Mutating a minibinder against a TfoX family protein

The target is a TfoX family protein from Alphaproteobacteria.

Target sequence: MRRSQDFFEIDLATARKPDFVDFLEAEFNRLVKVETLRFFGGWQFRAAGKQFAILMRDVLYFIADPAMRAELEAAGSQPFSYHKDGRLVVVGRYFSAPDDVMDDIDKLHHWTARAINIS

Starting binder: EEEEEEFEEEYEEIVKLIKKVAKKAIKSGFKEIKKFIKRARKFLNRLGQTKNPNLMEIYLKLSEYVDTFEKVDYLASIGKDEEAKQLLEELLNQ

Folding the sequences together gives this model.
């Protein structure tokens, strides 16, 4: 399991959401009203009923159009992938957040706003 | 496994509606677009609550159709009906 950022430690006594999901939800809600829901064993985030991000195996991904994808790729981001029947399936819909969003909240907010405008 | 088969059957039913809804919207206006989006989103929500990666594929396929229909609905809402119809014609030619 990929380790999330420094503050991410799940307290089983809360029995609700991992602390990292709570953190992301709170930061996203600073921009717009956000719904947080389960998504294929991970989490999804929606604004006005539209998904704009997912959290899979502790990696945050944004929905990206071609322009946003190019910027994310330049920053080192990778597409989401999963295994189906032994084959790797690469999903160009979702691209990982650049590593610096965990150290710079303004960058997290920037990419979140970009993803919400696409959705 | 029986749950997987039930989701796959419901997916096929919704997909069969895609061409019908697109053709009707081109000919008769965009009223059925919102109804289809609503039905497809309810199914996508149920599907996304599963942990089965085999169902991820059908989630992604249906999501692409829903994205197109949402663009159509938006264009129609701002009076760009011909652009909305063009998207539906492109979808039908795939």
């Amino acid at each position: 399991m990929r380790r999330s950022q420094d503050f991410f430690e799940i307290d089983l006594a809360t029995a609700r959401k991992p602390d990292f999901v709570d953190f992301l939800e709170a930061e996203f809600n600073r921009l717009v009203k956000v719904e947080t829901l389960r998504f294929f064993g991970g989490w999804q985030f929606r604004a006005a009923g539209k998904q704009f991000a997912i959290l899979m195996r502790d990696v945050l991904y944004f929905i990206a159009d071609p322009a946003m994808r190019a910027e994310l790729e330049a920053a080192g981001s990778q597409p989401f992938s999963y295994h189906k029947d032994g084959r790797l399936v690469v999903v160009g819909r979702y691209f990982s957040a650049p590593d610096d969003v965990m150290d710079d909240i303004d960058k997290l907010h920037h990419w979140t706003a970009r993803a919400i405008n696409i959705s | 496994e029986e749950e997987e088969e039930e989701f796959e059957e419901e997916y096929e039913e919704i997909v069969k509606l895609i061409k019908k809804v697109a053709k009707k919207a081109i000919k008769s206006g965009f009223k059925e677009i919102k109804k289809f989006i609503k039905r497809a989103r309810k199914f996508l929500n149920r599907l996304g609550q599963t942990k089965n990666p085999n169902l991820m594929e059908i989630y992604l396929k249906l999501s692409e159709y829903v994205d197109t229909f949402e663009k159509v609905d938006y264009l129609a809402s701002i009076g760009k009906d011909e652009e909305a119809k063009q998207l539906l014609e492109e979808l039908l030619n795939q």

All structures and binding effects described here are computed, not measured in a laboratory.

If Glu57→Ile is introduced into the binder, binding is predicted to weaken. In the starting design, our first incumbent, Glu57 sits in helix 3 and lies along the target's Lys84, forming a salt bridge. Isoleucine only grazes the target's Tyr82, so the likely cost is a lysine left without its polar partner.

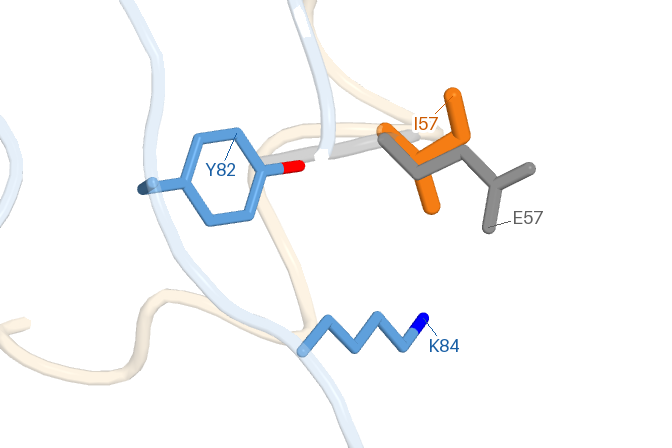
Glu57→Ile near the target's Tyr82 and Lys84, with the old side chain gray, the new one orange and target residues blue. Only one of the repeated predictions is pictured each time, with dashes for its possible hydrogen bonds; a bond that most other predictions lack is treated as absent in the text.

If Glu57→Leu goes ahead, the incumbent is expected to remain the better binder. Leucine likewise gives up the target's Lys84 for a glancing contact with Tyr82. Since differently shaped hydrocarbons fare alike, the trouble is probably lost polarity rather than branching.

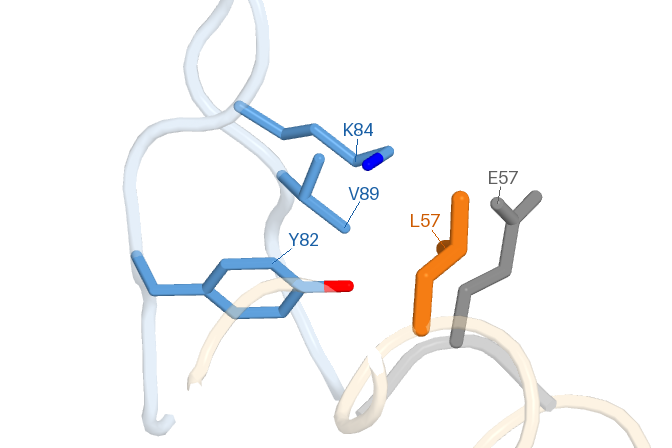
Glu57→Leu with the target's Tyr82, Lys84 and Val89.

With Gly48→Tyr, the binder is predicted to bind about as before. Gly48, in helix 2, makes a main-chain hydrogen bond to the target's Phe40. Tyrosine keeps it and spreads over target residues Leu37 to Phe40, but the binder's Asn45 loses its hydrogen bond to the target's Arg46. Gain and loss may cancel, and the glycine stays.

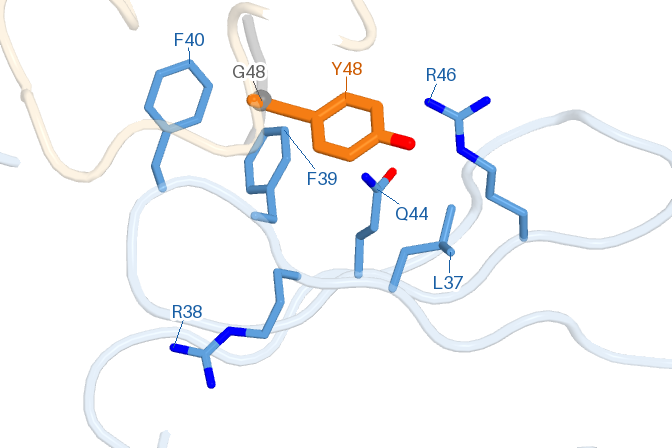
Gly48→Tyr with the target's Leu37, Arg38, Phe39 and Phe40.

According to the prediction, Met56→Arg makes the binder worse at holding the target. From helix 3, Met56 nestles among the target's Phe39, Phe40, Phe80 and Tyr82. Arginine retains only Phe40 and Tyr82. It has the length, but its charged tip presumably suits this aromatic pocket less well than methionine's flexible, nonpolar end.

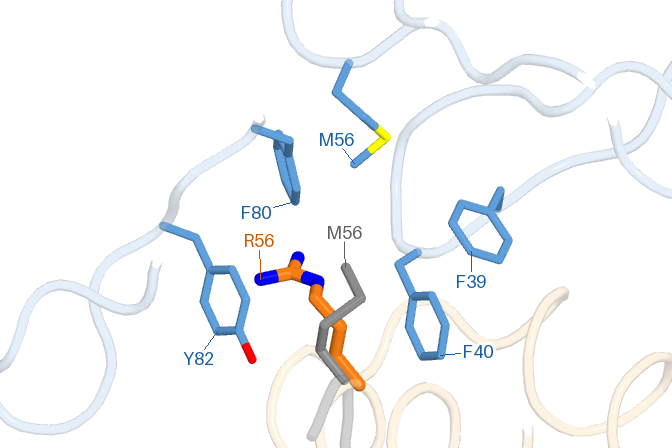
Met56→Arg among the target's Phe39, Phe40, Phe80 and Tyr82.

The Glu70→Asp variant is computed to be on a par with the incumbent. Glu70, further along helix 3, forms a salt bridge with the target's Lys50, which the shorter aspartate hardly reaches. That bridge evidently contributes little, perhaps because water competes for it. The incumbent is unchanged.

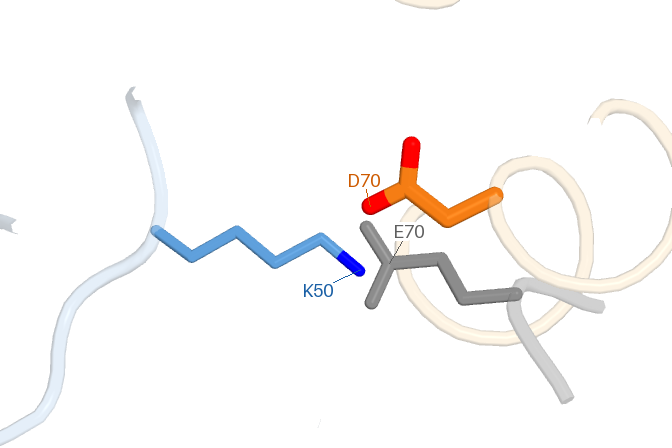
Glu70→Asp beside the target's Lys50.

In this binder, Met56→Gly sharply reduces predicted binding. Glycine empties the aromatic pocket and merely brushes the target's Phe7, Phe8 and Phe40, while the binder's Pro53 now meets Phe8, suggesting a shifted pose. Lost burial is the likeliest cause, and glycine may also loosen the helix.

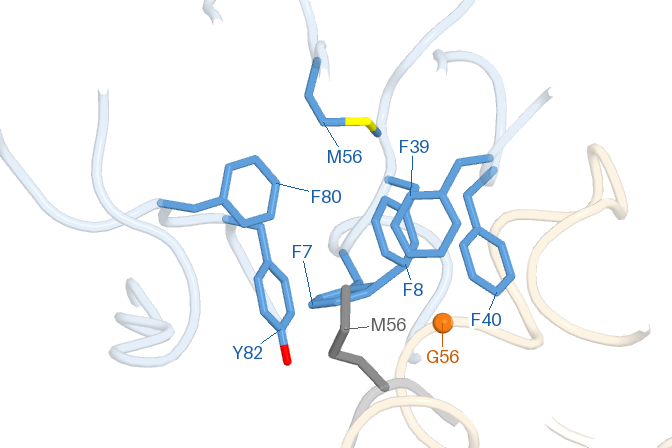
Met56→Gly with the target's Phe7, Phe8, Phe39, Phe40, Phe80 and Tyr82.

If Ser63→Pro is introduced, binding is expected to weaken greatly. Either residue only skims the target's Arg93, but the binder's Asp67 loses its salt bridge to that arginine. Proline cannot donate a backbone hydrogen bond, and here it probably distorts helix 3, which carries much of the interface.

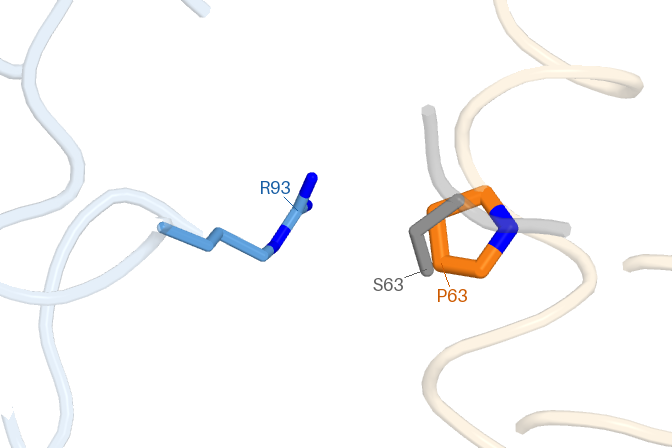
Ser63→Pro beside the target's Arg93.

Should Met56→Val go ahead, the incumbent is predicted to stay the better binder. Valine still touches the target's Phe40 and Tyr82 but loses Phe39 and Phe80, and a new contact between the binder's Leu60 and the target's Tyr94 does not compensate. The pocket seems to need reach as well as hydrophobicity.

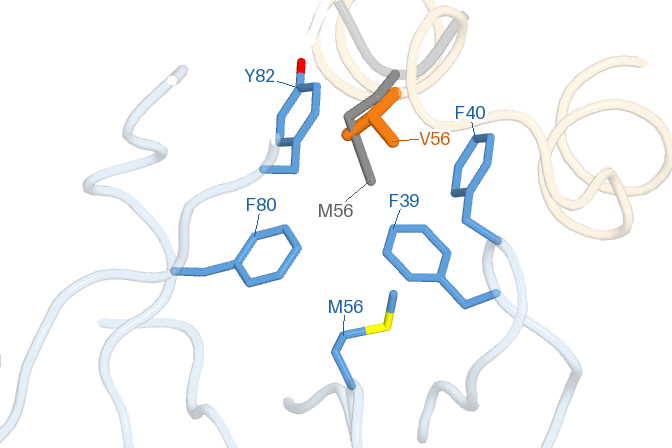
Met56→Val among the target's Phe39, Phe40, Phe80 and Tyr82.

Once Gly48→Lys is in place, the modelled binding is far looser. No reliable pose emerges, so we cannot say what becomes of the backbone bond to the target's Phe40. Tyrosine was tolerated, which argues against size alone. A positive charge near the target's Arg38 is a possible culprit, though that is conjecture.

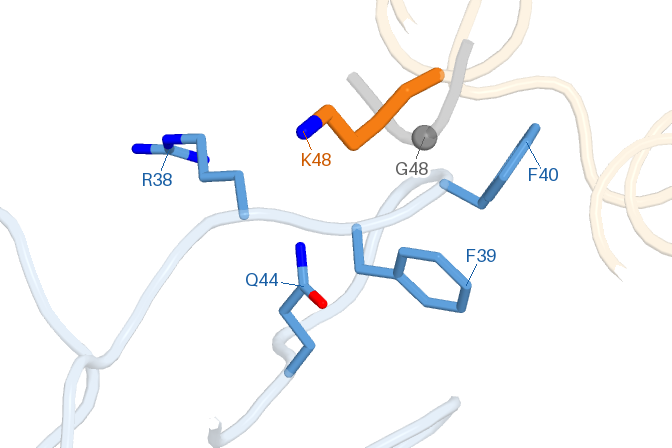
Gly48→Lys with the target's Arg38, Phe39, Phe40 and Gln44.

By the prediction, Glu57→Ser leaves the binder no better or worse at holding the target. The salt bridge goes, but serine hydrogen-bonds to the target's Lys84, and there is also a backbone hydrogen bond with Tyr82. Set beside isoleucine and leucine, this suggests the position needs polarity more than charge. Glutamate is retained.

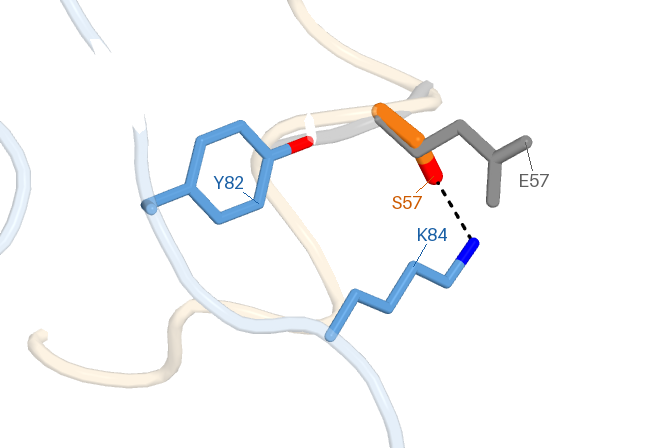
Glu57→Ser with the target's Tyr82 and Lys84.

The Asn45→Arg variant comes out roughly level with the incumbent in predicted binding. Asn45, in helix 2, hydrogen-bonds to the target's Arg46. Arginine instead rests against the target's Leu37 and forms a salt bridge with Glu35. It looks like an even trade, and it is not carried forward.

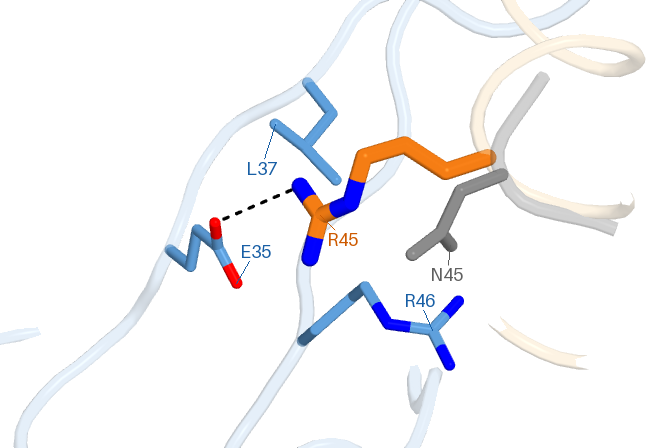
Asn45→Arg with the target's Glu35, Leu37 and Arg46.

Here Tyr59→Leu cuts predicted binding severely. Tyr59, a turn beyond Met56 on the binder's helix 3, leans against the target's Phe39 and Phe40. The leucine variant cannot be placed with confidence, so its contacts are unknown. A plausible reading is that a smaller aliphatic group cannot replace the ring against those phenylalanines.

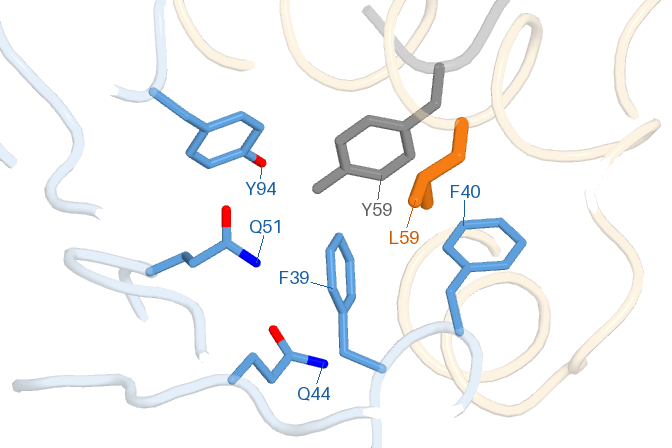
Tyr59→Leu with the target's Phe39, Phe40, Gln44, Gln51 and Tyr94.

If Glu70→Met is introduced, binding is predicted to improve. The salt bridge to the target's Lys50 gives way to nonpolar contact, presumably along the lysine's hydrocarbon stem, which fits the earlier hint that the bridge is dispensable. The binder's Arg41 no longer crowds the like-charged Lys50, its Tyr59 hydrogen-bonds to the target's Gln44, and its Leu60 reaches Tyr94, although its Thr50 loses a backbone bond to Phe40. Some of the gain may come from this resettling. The variant becomes the incumbent.

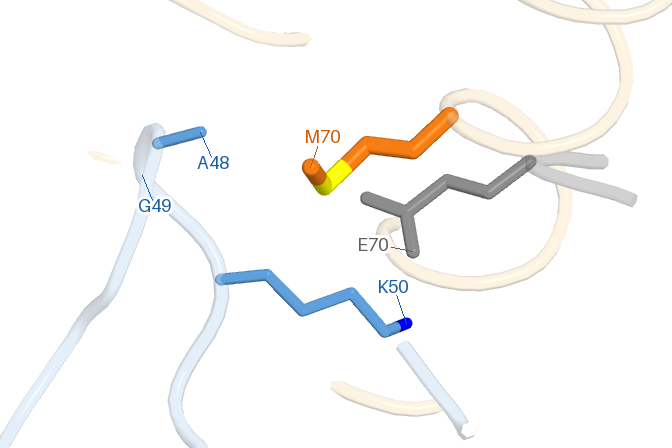
Glu70→Met with the target's Ala48, Gly49 and Lys50.

If Asp67→Asn goes ahead, the new incumbent is expected to be outperformed. Asp67, in helix 3, now forms salt bridges with the target's Lys50 and Arg93. Asparagine simply lies against Lys50, while the binder's Leu60 and Glu64 close in on Arg93. Surrendering salt bridges is not an obvious way to gain, but a neutral amide may be cheaper to bury, and the closer fit around Arg93 may help. The mutation is kept alongside Met70.

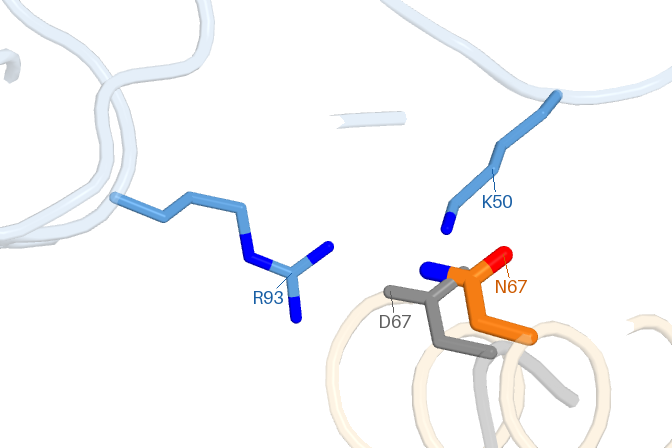
Asp67→Asn with the target's Lys50 and Arg93.

With Pro53→Glu adopted, the binder is predicted to bind more tightly. Pro53, at the start of helix 3, rests on the target's Tyr82. Glutamate preserves that contact and adds a salt bridge to the target's Arg57. The binder's Leu47 and Thr50 also settle onto the target's Phe40, and its Asn54 hydrogen-bonds to the backbone of Asp85. Adding a charge pair without sacrificing packing probably explains the gain. The incumbent now carries Glu53, Asn67 and Met70.

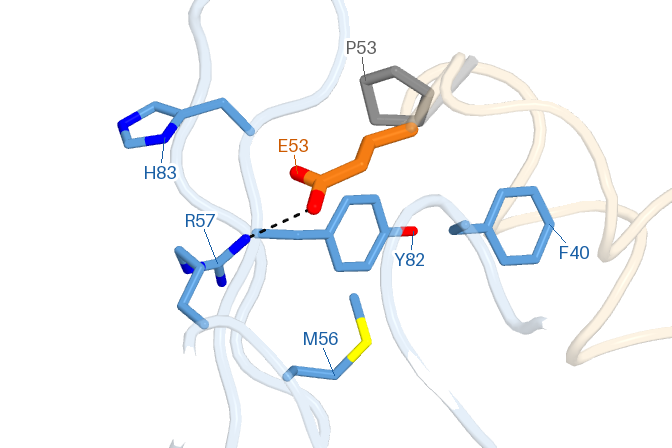
Pro53→Glu with the target's Phe40, Arg57, Tyr82 and His83.

According to the model, Leu60→Val makes the binder far worse at holding the target. By now Leu60, in helix 3, contacts the target's Val91, Arg93 and Tyr94, and makes a backbone hydrogen bond with Arg93. Valine reaches only Val91, and contacts around the binder's helix 2 and the following loop rearrange. A shorter side chain, and one less comfortable in a helix, apparently cannot seat this part of the interface.

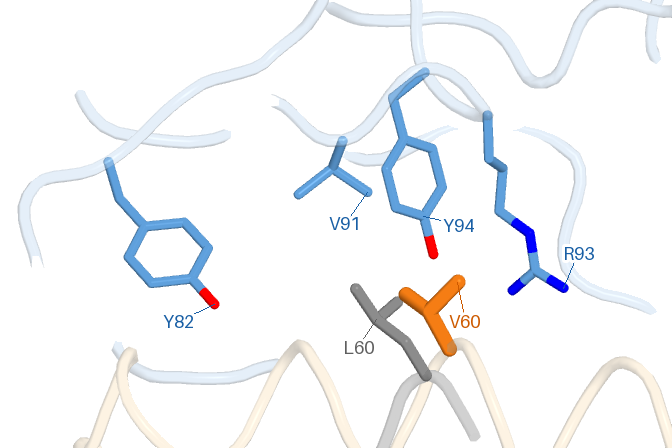
Leu60→Val with the target's Tyr82, Val91, Arg93 and Tyr94.

The Asn52→Leu variant is computed to bind more loosely than the incumbent. This residue, in the loop between helices 2 and 3, scarcely meets the target's Phe40 in either form, so direct contacts do not explain the result. The binder's Asn45, Thr50 and Glu57 all lose packing against the target, while its Lys51 and Asn54 gain some. Perhaps asparagine helps shape the turn into helix 3.

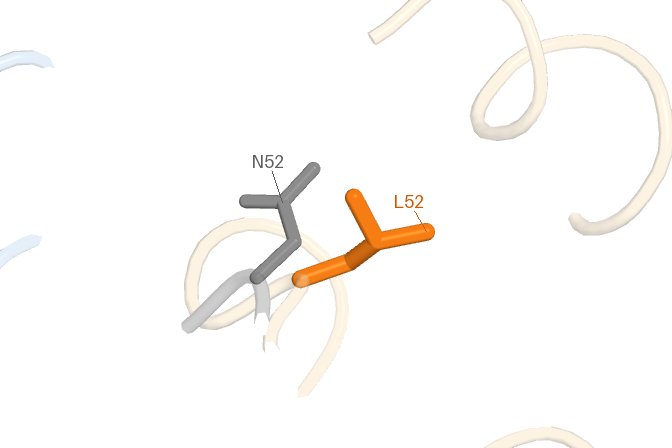
Asn52→Leu, with no target residue close enough to be drawn.

In this binder, Met56→Ser greatly reduces predicted binding. Methionine still fills the pocket formed by the target's Phe39, Phe40, Phe80 and Tyr82, whereas the serine variant yields no trustworthy pose. Arginine and valine kept part of that packing and suffered less than glycine or serine, consistent with a need for nonpolar bulk.

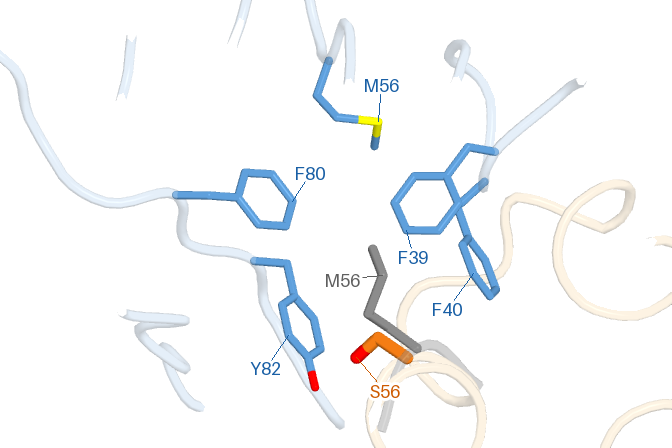
Met56→Ser laid onto the earlier design's pose, with the target's Phe39, Phe40, Phe80 and Tyr82.

The best design overall is Pro53→Glu + Asp67→Asn + Glu70→Met. It is predicted to bind far better than the starting design, and its interface is modelled with confidence.

Final binder: EEEEEEFEEEYEEIVKLIKKVAKKAIKSGFKEIKKFIKRARKFLNRLGQTKNENLMEIYLKLSEYVNTFMKVDYLASIGKDEEAKQLLEELLNQ

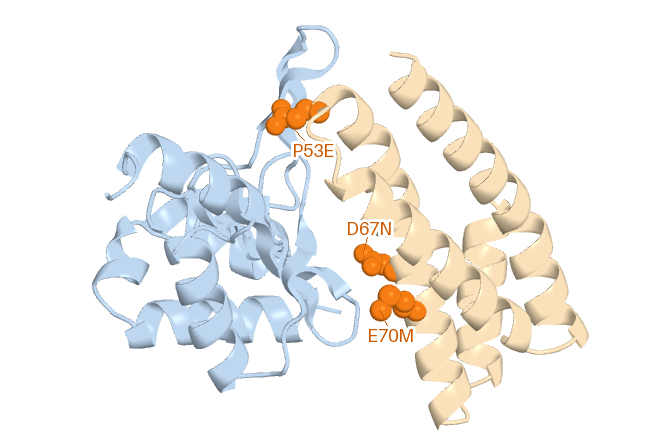
The whole final complex, with the target pale blue, the binder pale orange and the side chains that differ from the start as orange spheres.

For this target, the predictions favor a well-filled hydrophobic core presented by an unbroken helix 3. Binder position 56 needs a long, nonpolar side chain, with methionine the best tried, for the pocket of the target's Phe39, Phe40, Phe80 and Tyr82. Position 59 favors tyrosine against Phe39 and Phe40, and position 60 needs leucine's reach across Val91, Arg93 and Tyr94. At position 48, glycine or tyrosine supports the backbone pairing with the target's Phe40.

Around that core, the predictions favor glutamate at binder position 53 for the target's Arg57, and a polar residue at 57 for Lys84. Near the target's Lys50 they prefer neutral side chains, asparagine at 67 and methionine at 70, so not every basic residue calls for an acidic partner. Position 45 accepts asparagine or arginine. They advise against smaller side chains at binder positions 56, 59 and 60, a positive charge at 48 or 56, aliphatic residues at 57, leucine at 52 in the loop, and proline at 63 in the middle of the helix.